The starting design is a nanobody that sits mainly against the loops of its target, a DUF3221 domain-containing protein from Eubacteriales. Its binding labels, like all the structures and outcomes here, are predictions with no experimental measurements behind them.

Target: MDYIIEHEPSITGIVEKVEENFIMIYINTEGYPNGASCKVSLDVENDDSYTDVSVGDEVVVYYNGEIAESAPLQINTVYGITLKTPANRDIE

Starting nanobody: QVQLQESGGGLVQAGGSLRLSCAASGRTDSIELMGWFRQAPGKEREFVAAISRLGYFTKYVDSVKGRFTISRDNSKNTVYLEMNSLKPEDTAVYYCGAGRRLRPDRVERGDYDYWGQGTQVTVSS

Co-folded model of the target and the binder:
């Protein structure tokens, strides 16, 4: 995980939906000023990845740097996933 | 094969506006990234703005943010650069580039496979 975090491109998003084999995240970071939903595979290469995600979690996705532009966006090659900010479950 | 044709350049006074167009033809269904670059005499070609095929991704060099807007019309396979509040330092030949991949961390440099011949923009003081 340390090598992936230090060397691979990444993108940050808020988890919108959780499925068995993928999640949907909302991206509105640099380059996506109007926001976009992105499908992210949970079949990640790094076993230490945070894949027990919840809706509302803010996650960092480490990937090969390529985004397939469809509706929704797709990240098809995922190296790892880390939790940045857990969802605030106490309000819900 | 993809061909790119820039148009819309010209002479304008400082503070004025121009709209550049880049029309793509050929196998345009393989294009995922379109960008604008510029080159002033004696300088290296520099990045100006980029847009992805569906428009979700956009990026600008800091010196043009708030003044330039990149957009596209997919029905015409055309990308536009609307340039407002033009300054003499915006004087350059403007080139359109196209790439087959969208990699957000590389749009300023190296992912352009096709280039147009350029259109001159001259901003007088």

Numbering is sequential along each chain, and residues are the binder's unless marked as the target's. In CDR2, S52, R53, L54 and Y56 hydrogen-bond to target E69, F57 rests on target G31 and Y32, and T58 pairs backbones with target G31. In CDR3, residues R101 to P104 lie along target G65, E66 and I67. From CDR1, E32 brings a like charge close to target E69.

The S52N+D105Y variant, modelled in complex with the target, is seemingly a much weaker binder than the start. S52 hydrogen-bonds to target E69, while D105 only grazes target P9 and G65. Both replacements add bulk, but no reliable pose emerges to show which is responsible.

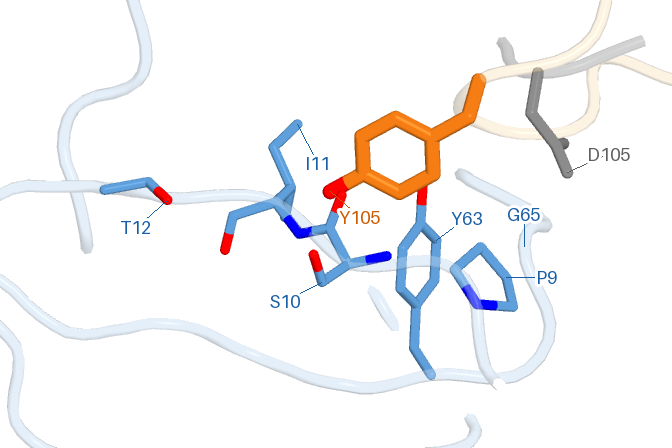
D105Y is overlaid on the earlier pose near target P9, Y63 and G65, with the old side chain gray, the new one orange and target residues blue. Only one of the repeated predictions is pictured each time, with dashes for its possible hydrogen bonds; the text goes by what most predictions agree on, which may be fewer bonds.

The binder with E32L+R53D is predicted to underperform the running best by far. Leucine removes one negative charge near target E69, but aspartate brings another, at a position that hydrogen-bonds to that glutamate. Repulsion is plausible, though the variant's placement is too uncertain to tell.

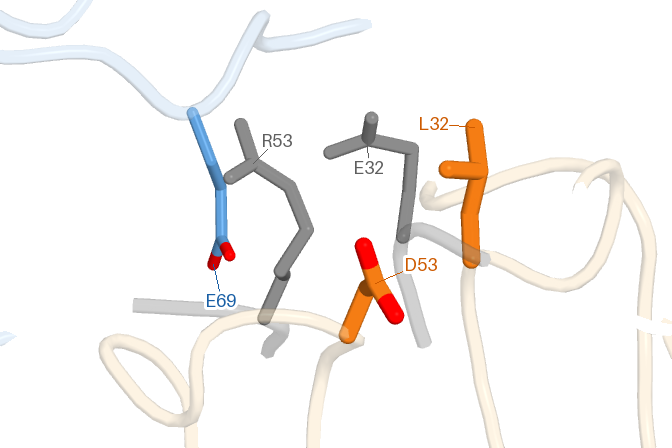
E32L and R53D are shown beside target E69.

Introduced into this binder, F57Q+K59R is a large predicted setback for binding. Glutamine gives up the ring that rests on target G31 and Y32, while arginine keeps the charge of a lysine that just reaches target E30. The lost ring is the likelier cause, but no dependable complex confirms it.

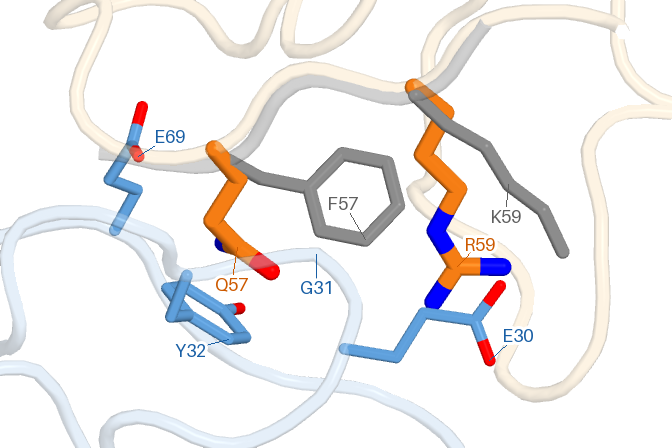
F57Q and K59R are overlaid on the earlier pose near target E30, G31 and Y32.

The G99D variant is seemingly a stronger binder in the model. Neither glycine nor aspartate at this CDR3 position keeps steady contact with the target, yet D105 now settles against target P9. The effect is presumably indirect, perhaps through restraint of the loop. G99D is carried forward in the running best.

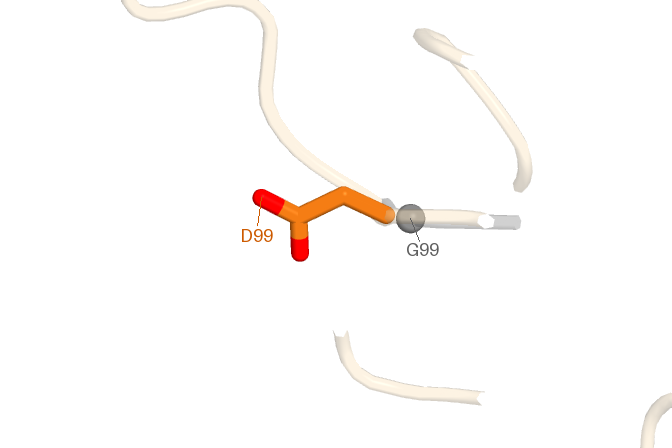
G99D is shown with no target residue close enough to draw.

The binder with L54S+F57W is expected to fall well short of the running best. Serine shortens a side chain that lies against target E69 and S70, and tryptophan enlarges the ring on target G31 and Y32. Either could spoil the fit, and the model finds no convincing pose.

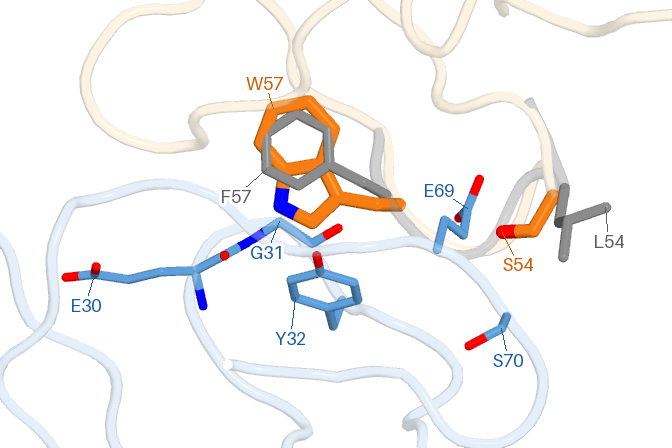
L54S and F57W are overlaid on the earlier pose near target G31, Y32, E69 and S70.

Introduced alone, L102F is a major setback for predicted binding. Phenylalanine keeps leucine's packing and backbone hydrogen bond with target I67. Elsewhere, however, Y56 loses its backbone bond to target E69, R101 leaves target E66, and E32 is no longer near target E69. The larger ring appears to displace other parts of the interface.

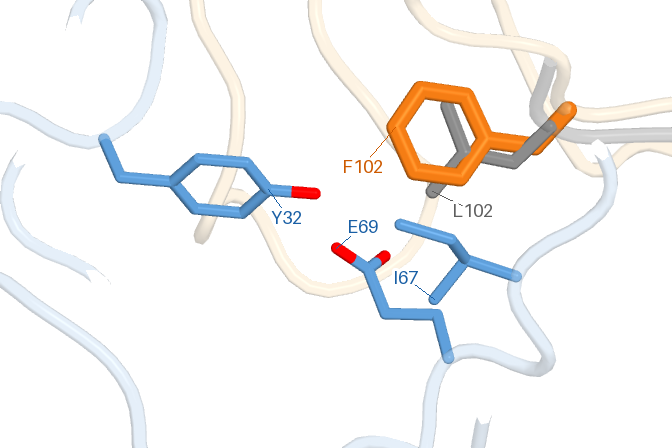
L102F is shown among target Y32, I67 and E69.

The modelled R101F+D105L variant appears to be a far weaker binder. Two charged residues, lying on target E66 and P9 respectively, become hydrophobic. Arginine probably suits its acidic neighbour better than phenylalanine does, but without a trustworthy pose the cause stays open.

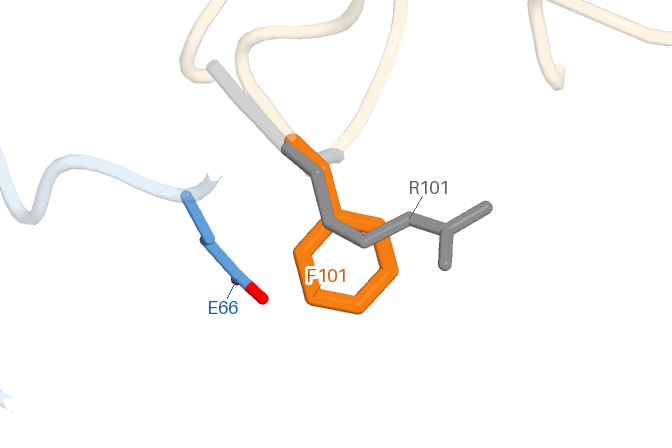
R101F is overlaid on the earlier pose beside target E66.

The binder with L102I+D105W is predicted to trail the running best badly. Isoleucine branches next to the backbone that bonds to target I67, and tryptophan puts a large ring where aspartate meets target P9. Either might crowd CDR3, but the variant cannot be placed with confidence.

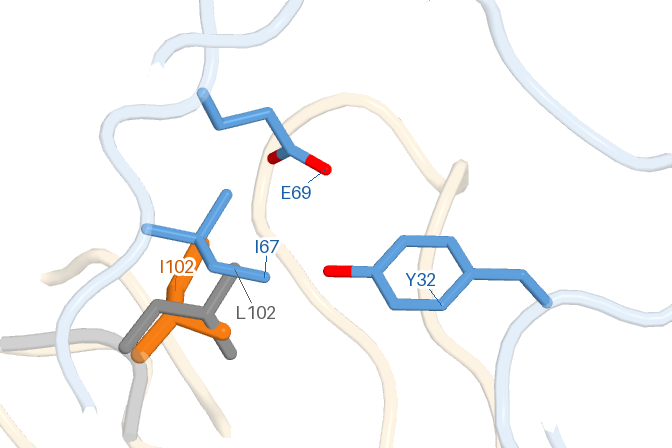
L102I is shown with target Y32, I67 and E69.

Introduced into this binder, S52G+E108P is a predicted improvement for binding. Glycine gives up serine's hydrogen bond to target E69, but its neighbours close in: R53 packs against that glutamate, G55 bonds to it through the backbone, and E32 trades an unfavorable charge pairing for a hydrogen bond to its backbone. D105 leaves target P9. Position 108 has no steady target contact before or after. Glycine may make room while proline stiffens CDR3, though their shares cannot be separated. Both join G99D in the running best.

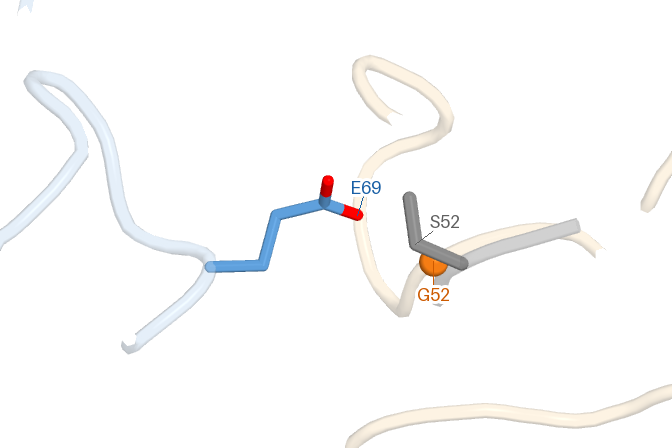
S52G is shown beside target E69.

The L54A+F57Y variant looks a much weaker binder in the modelled complex. Alanine keeps the backbone bond to target E69 but no longer reaches target S70, and Y56 stops packing on target E69. Tyrosine retains the contacts of F57, which in the running best include a backbone bond to target E69. Thinner packing may explain the decline, though the added hydroxyl could also contribute.

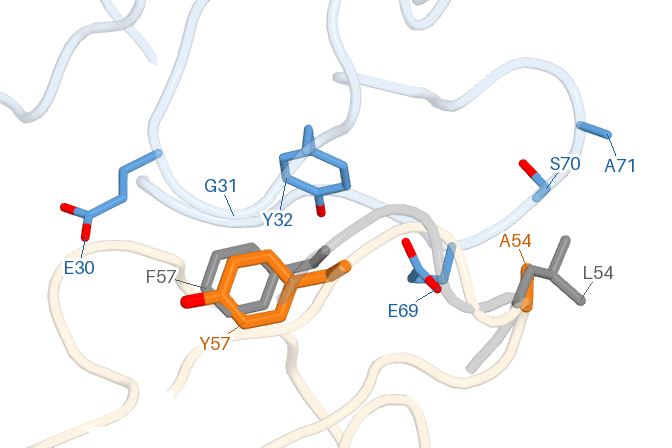
L54A and F57Y are shown with target G31, Y32, E69 and S70.

The binder with F57Y+L102R is computed to underperform the running best by a wide margin. L102, still bonded to target I67, now packs on target E69. Arginine offers that glutamate an opposite charge, yet no credible pose results. Its length may be unsuitable, or tyrosine at 57 may be costly both here and in the previous candidate.

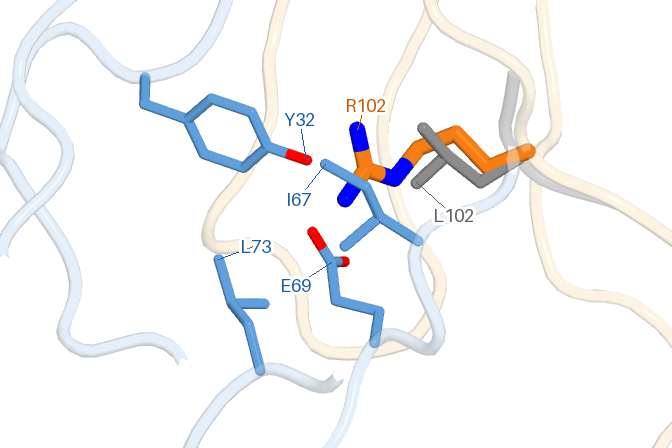
L102R is overlaid on the earlier pose among target Y32, I67, E69 and L73.

Added to the running best, E32K+T58I is a severe predicted setback. Isoleucine keeps the backbone pairing with target G31 and adds packing on target P33, while D105 returns to target P9. Lysine, despite its charge, hardly touches target E69 and loses the bond E32 makes to its backbone. R53 and G55 also lose contacts with that glutamate, which suggests that the grip there outweighs peripheral packing.

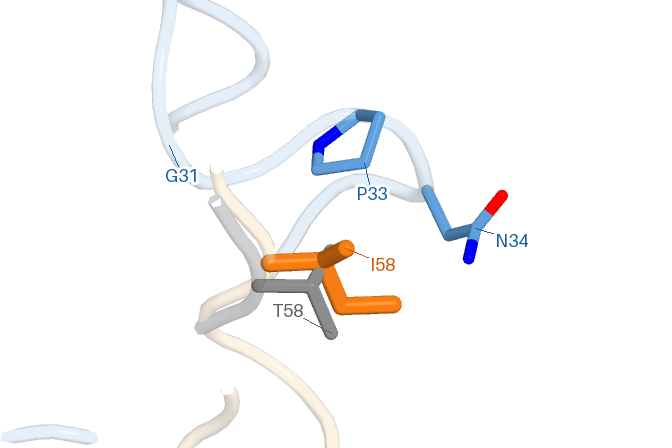
T58I is shown with target G31, P33 and N34.

The Y56D+R101Y variant is seemingly a far weaker binder when modelled. Y56 spans target Y32, A36, E69 and L73, whereas the short, charged aspartate reaches only target Y32. G55 and F57 lose their backbone bonds to target E69. Y101 still lies on target E66, and R103 gains a salt bridge there, evidently too little to compensate.

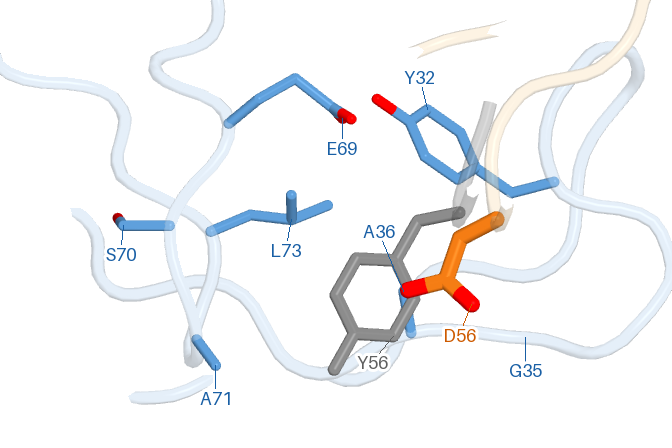
Y56D is shown among target Y32, A36, E69 and L73.

The binder with G52Y+Y56L is predicted to fall far behind the running best. One replacement puts a ring where glycine just brushes target E69, and the other removes the ring reaching target Y32, A36 and L73. Crowding and lost packing are both possible, since the model settles on no reliable arrangement.

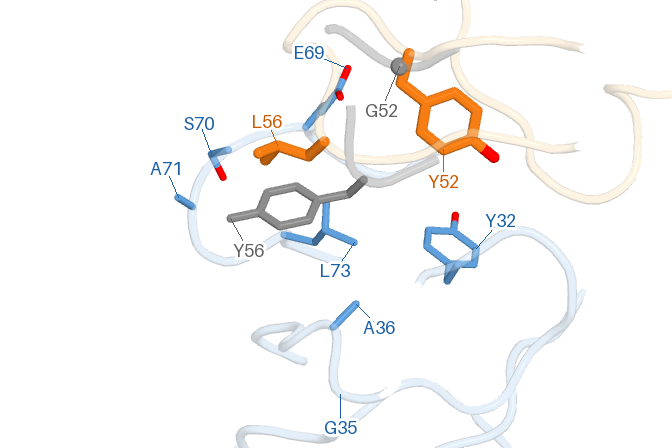
G52Y and Y56L are shown with target Y32, A36, E69 and L73.

Introduced together, R103L+P104Q is a large setback for computed binding. Leucine still lies on target G65 and E66, but without a positive charge. Glutamine exchanges proline's packing on target I67 for a hydrogen bond to the backbone of target E30. That bond may not repay the loss of packing, charge and loop rigidity.

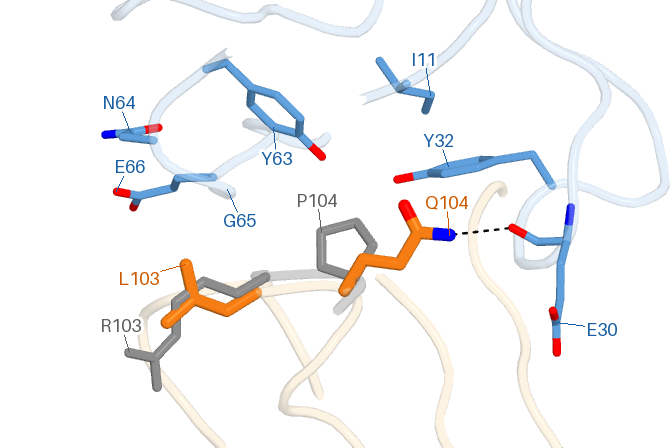
R103L and P104Q are shown near target E30, G65 and E66.

The L54R+R103K variant, modelled with the target, is seemingly a much weaker binder. Arginine keeps leucine's contacts with target E69 and S70 and extends to target A71, while lysine keeps the packing on target G65 and E66. These contacts do not explain the decline.

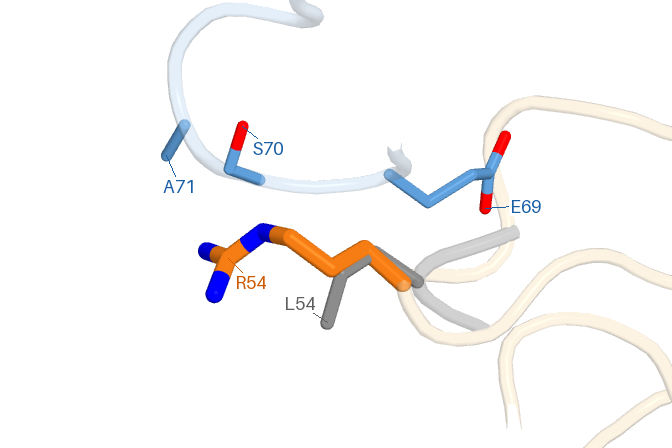
L54R is shown beside target E69, S70 and A71.

The binder with Y56E is expected to underperform the running best heavily. Glutamate still touches target Y32, E69 and L73, and makes a backbone bond to target E69, but it misses target A36. R53 also stops packing on target E69. An acid probably makes a poor substitute for a ring on a largely hydrophobic patch beside another glutamate.

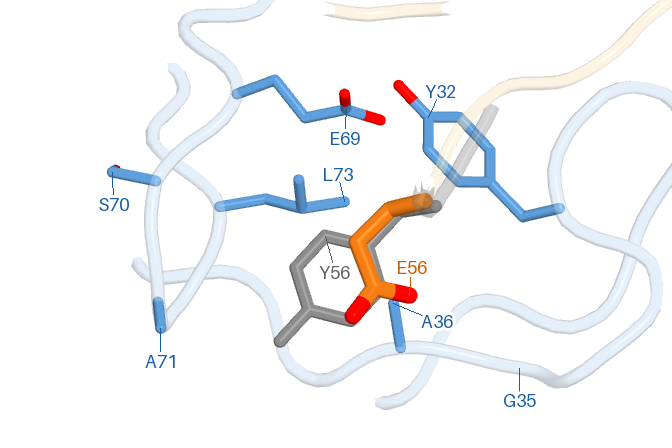
Y56E is shown among target Y32, A36, E69 and L73.

The best design overall carries S52G+G99D+E108P. It is predicted to bind far better than the start, with a confidently modelled interface.

Final nanobody: QVQLQESGGGLVQAGGSLRLSCAASGRTDSIELMGWFRQAPGKEREFVAAIGRLGYFTKYVDSVKGRFTISRDNSKNTVYLEMNSLKPEDTAVYYCGADRRLRPDRVPRGDYDYWGQGTQVTVSS

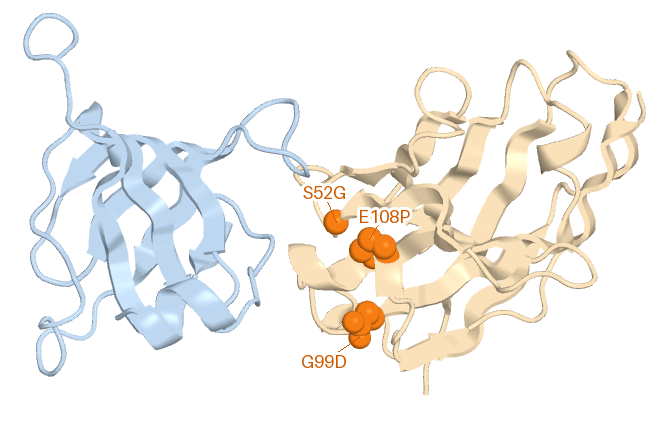
The final complex is shown with the target pale blue, the binder pale orange and the side chains that differ from the start as orange spheres.

The predictions favor a binder that wraps CDR2 around target E69, with backbone hydrogen bonds from R53, L54, G55 and F57, and E32 bonding to the target's backbone. They favor tyrosine at 56 across target Y32, A36 and L73, and leucine at 102, whose backbone pairs with target I67. Single replacements support both choices. Evidence from paired replacements, which is less specific, favors glycine at 52, leucine at 54, phenylalanine at 57 on target G31 and Y32, and proline at 104 on target I67. T58 pairs backbones with target G31, and basic side chains face the acidic edges, with K59 forming a salt bridge to target E30 and R101 and R103 lying on target E66. Away from the interface, aspartate at 99 is favored, as is proline at 108 in company with G52.

The predictions disfavor an acid at 56, a ring at 102 and, more tentatively, added bulk at 52 or 105. They also warn against gaining a peripheral contact at the cost of the hydrogen bonds around target E69.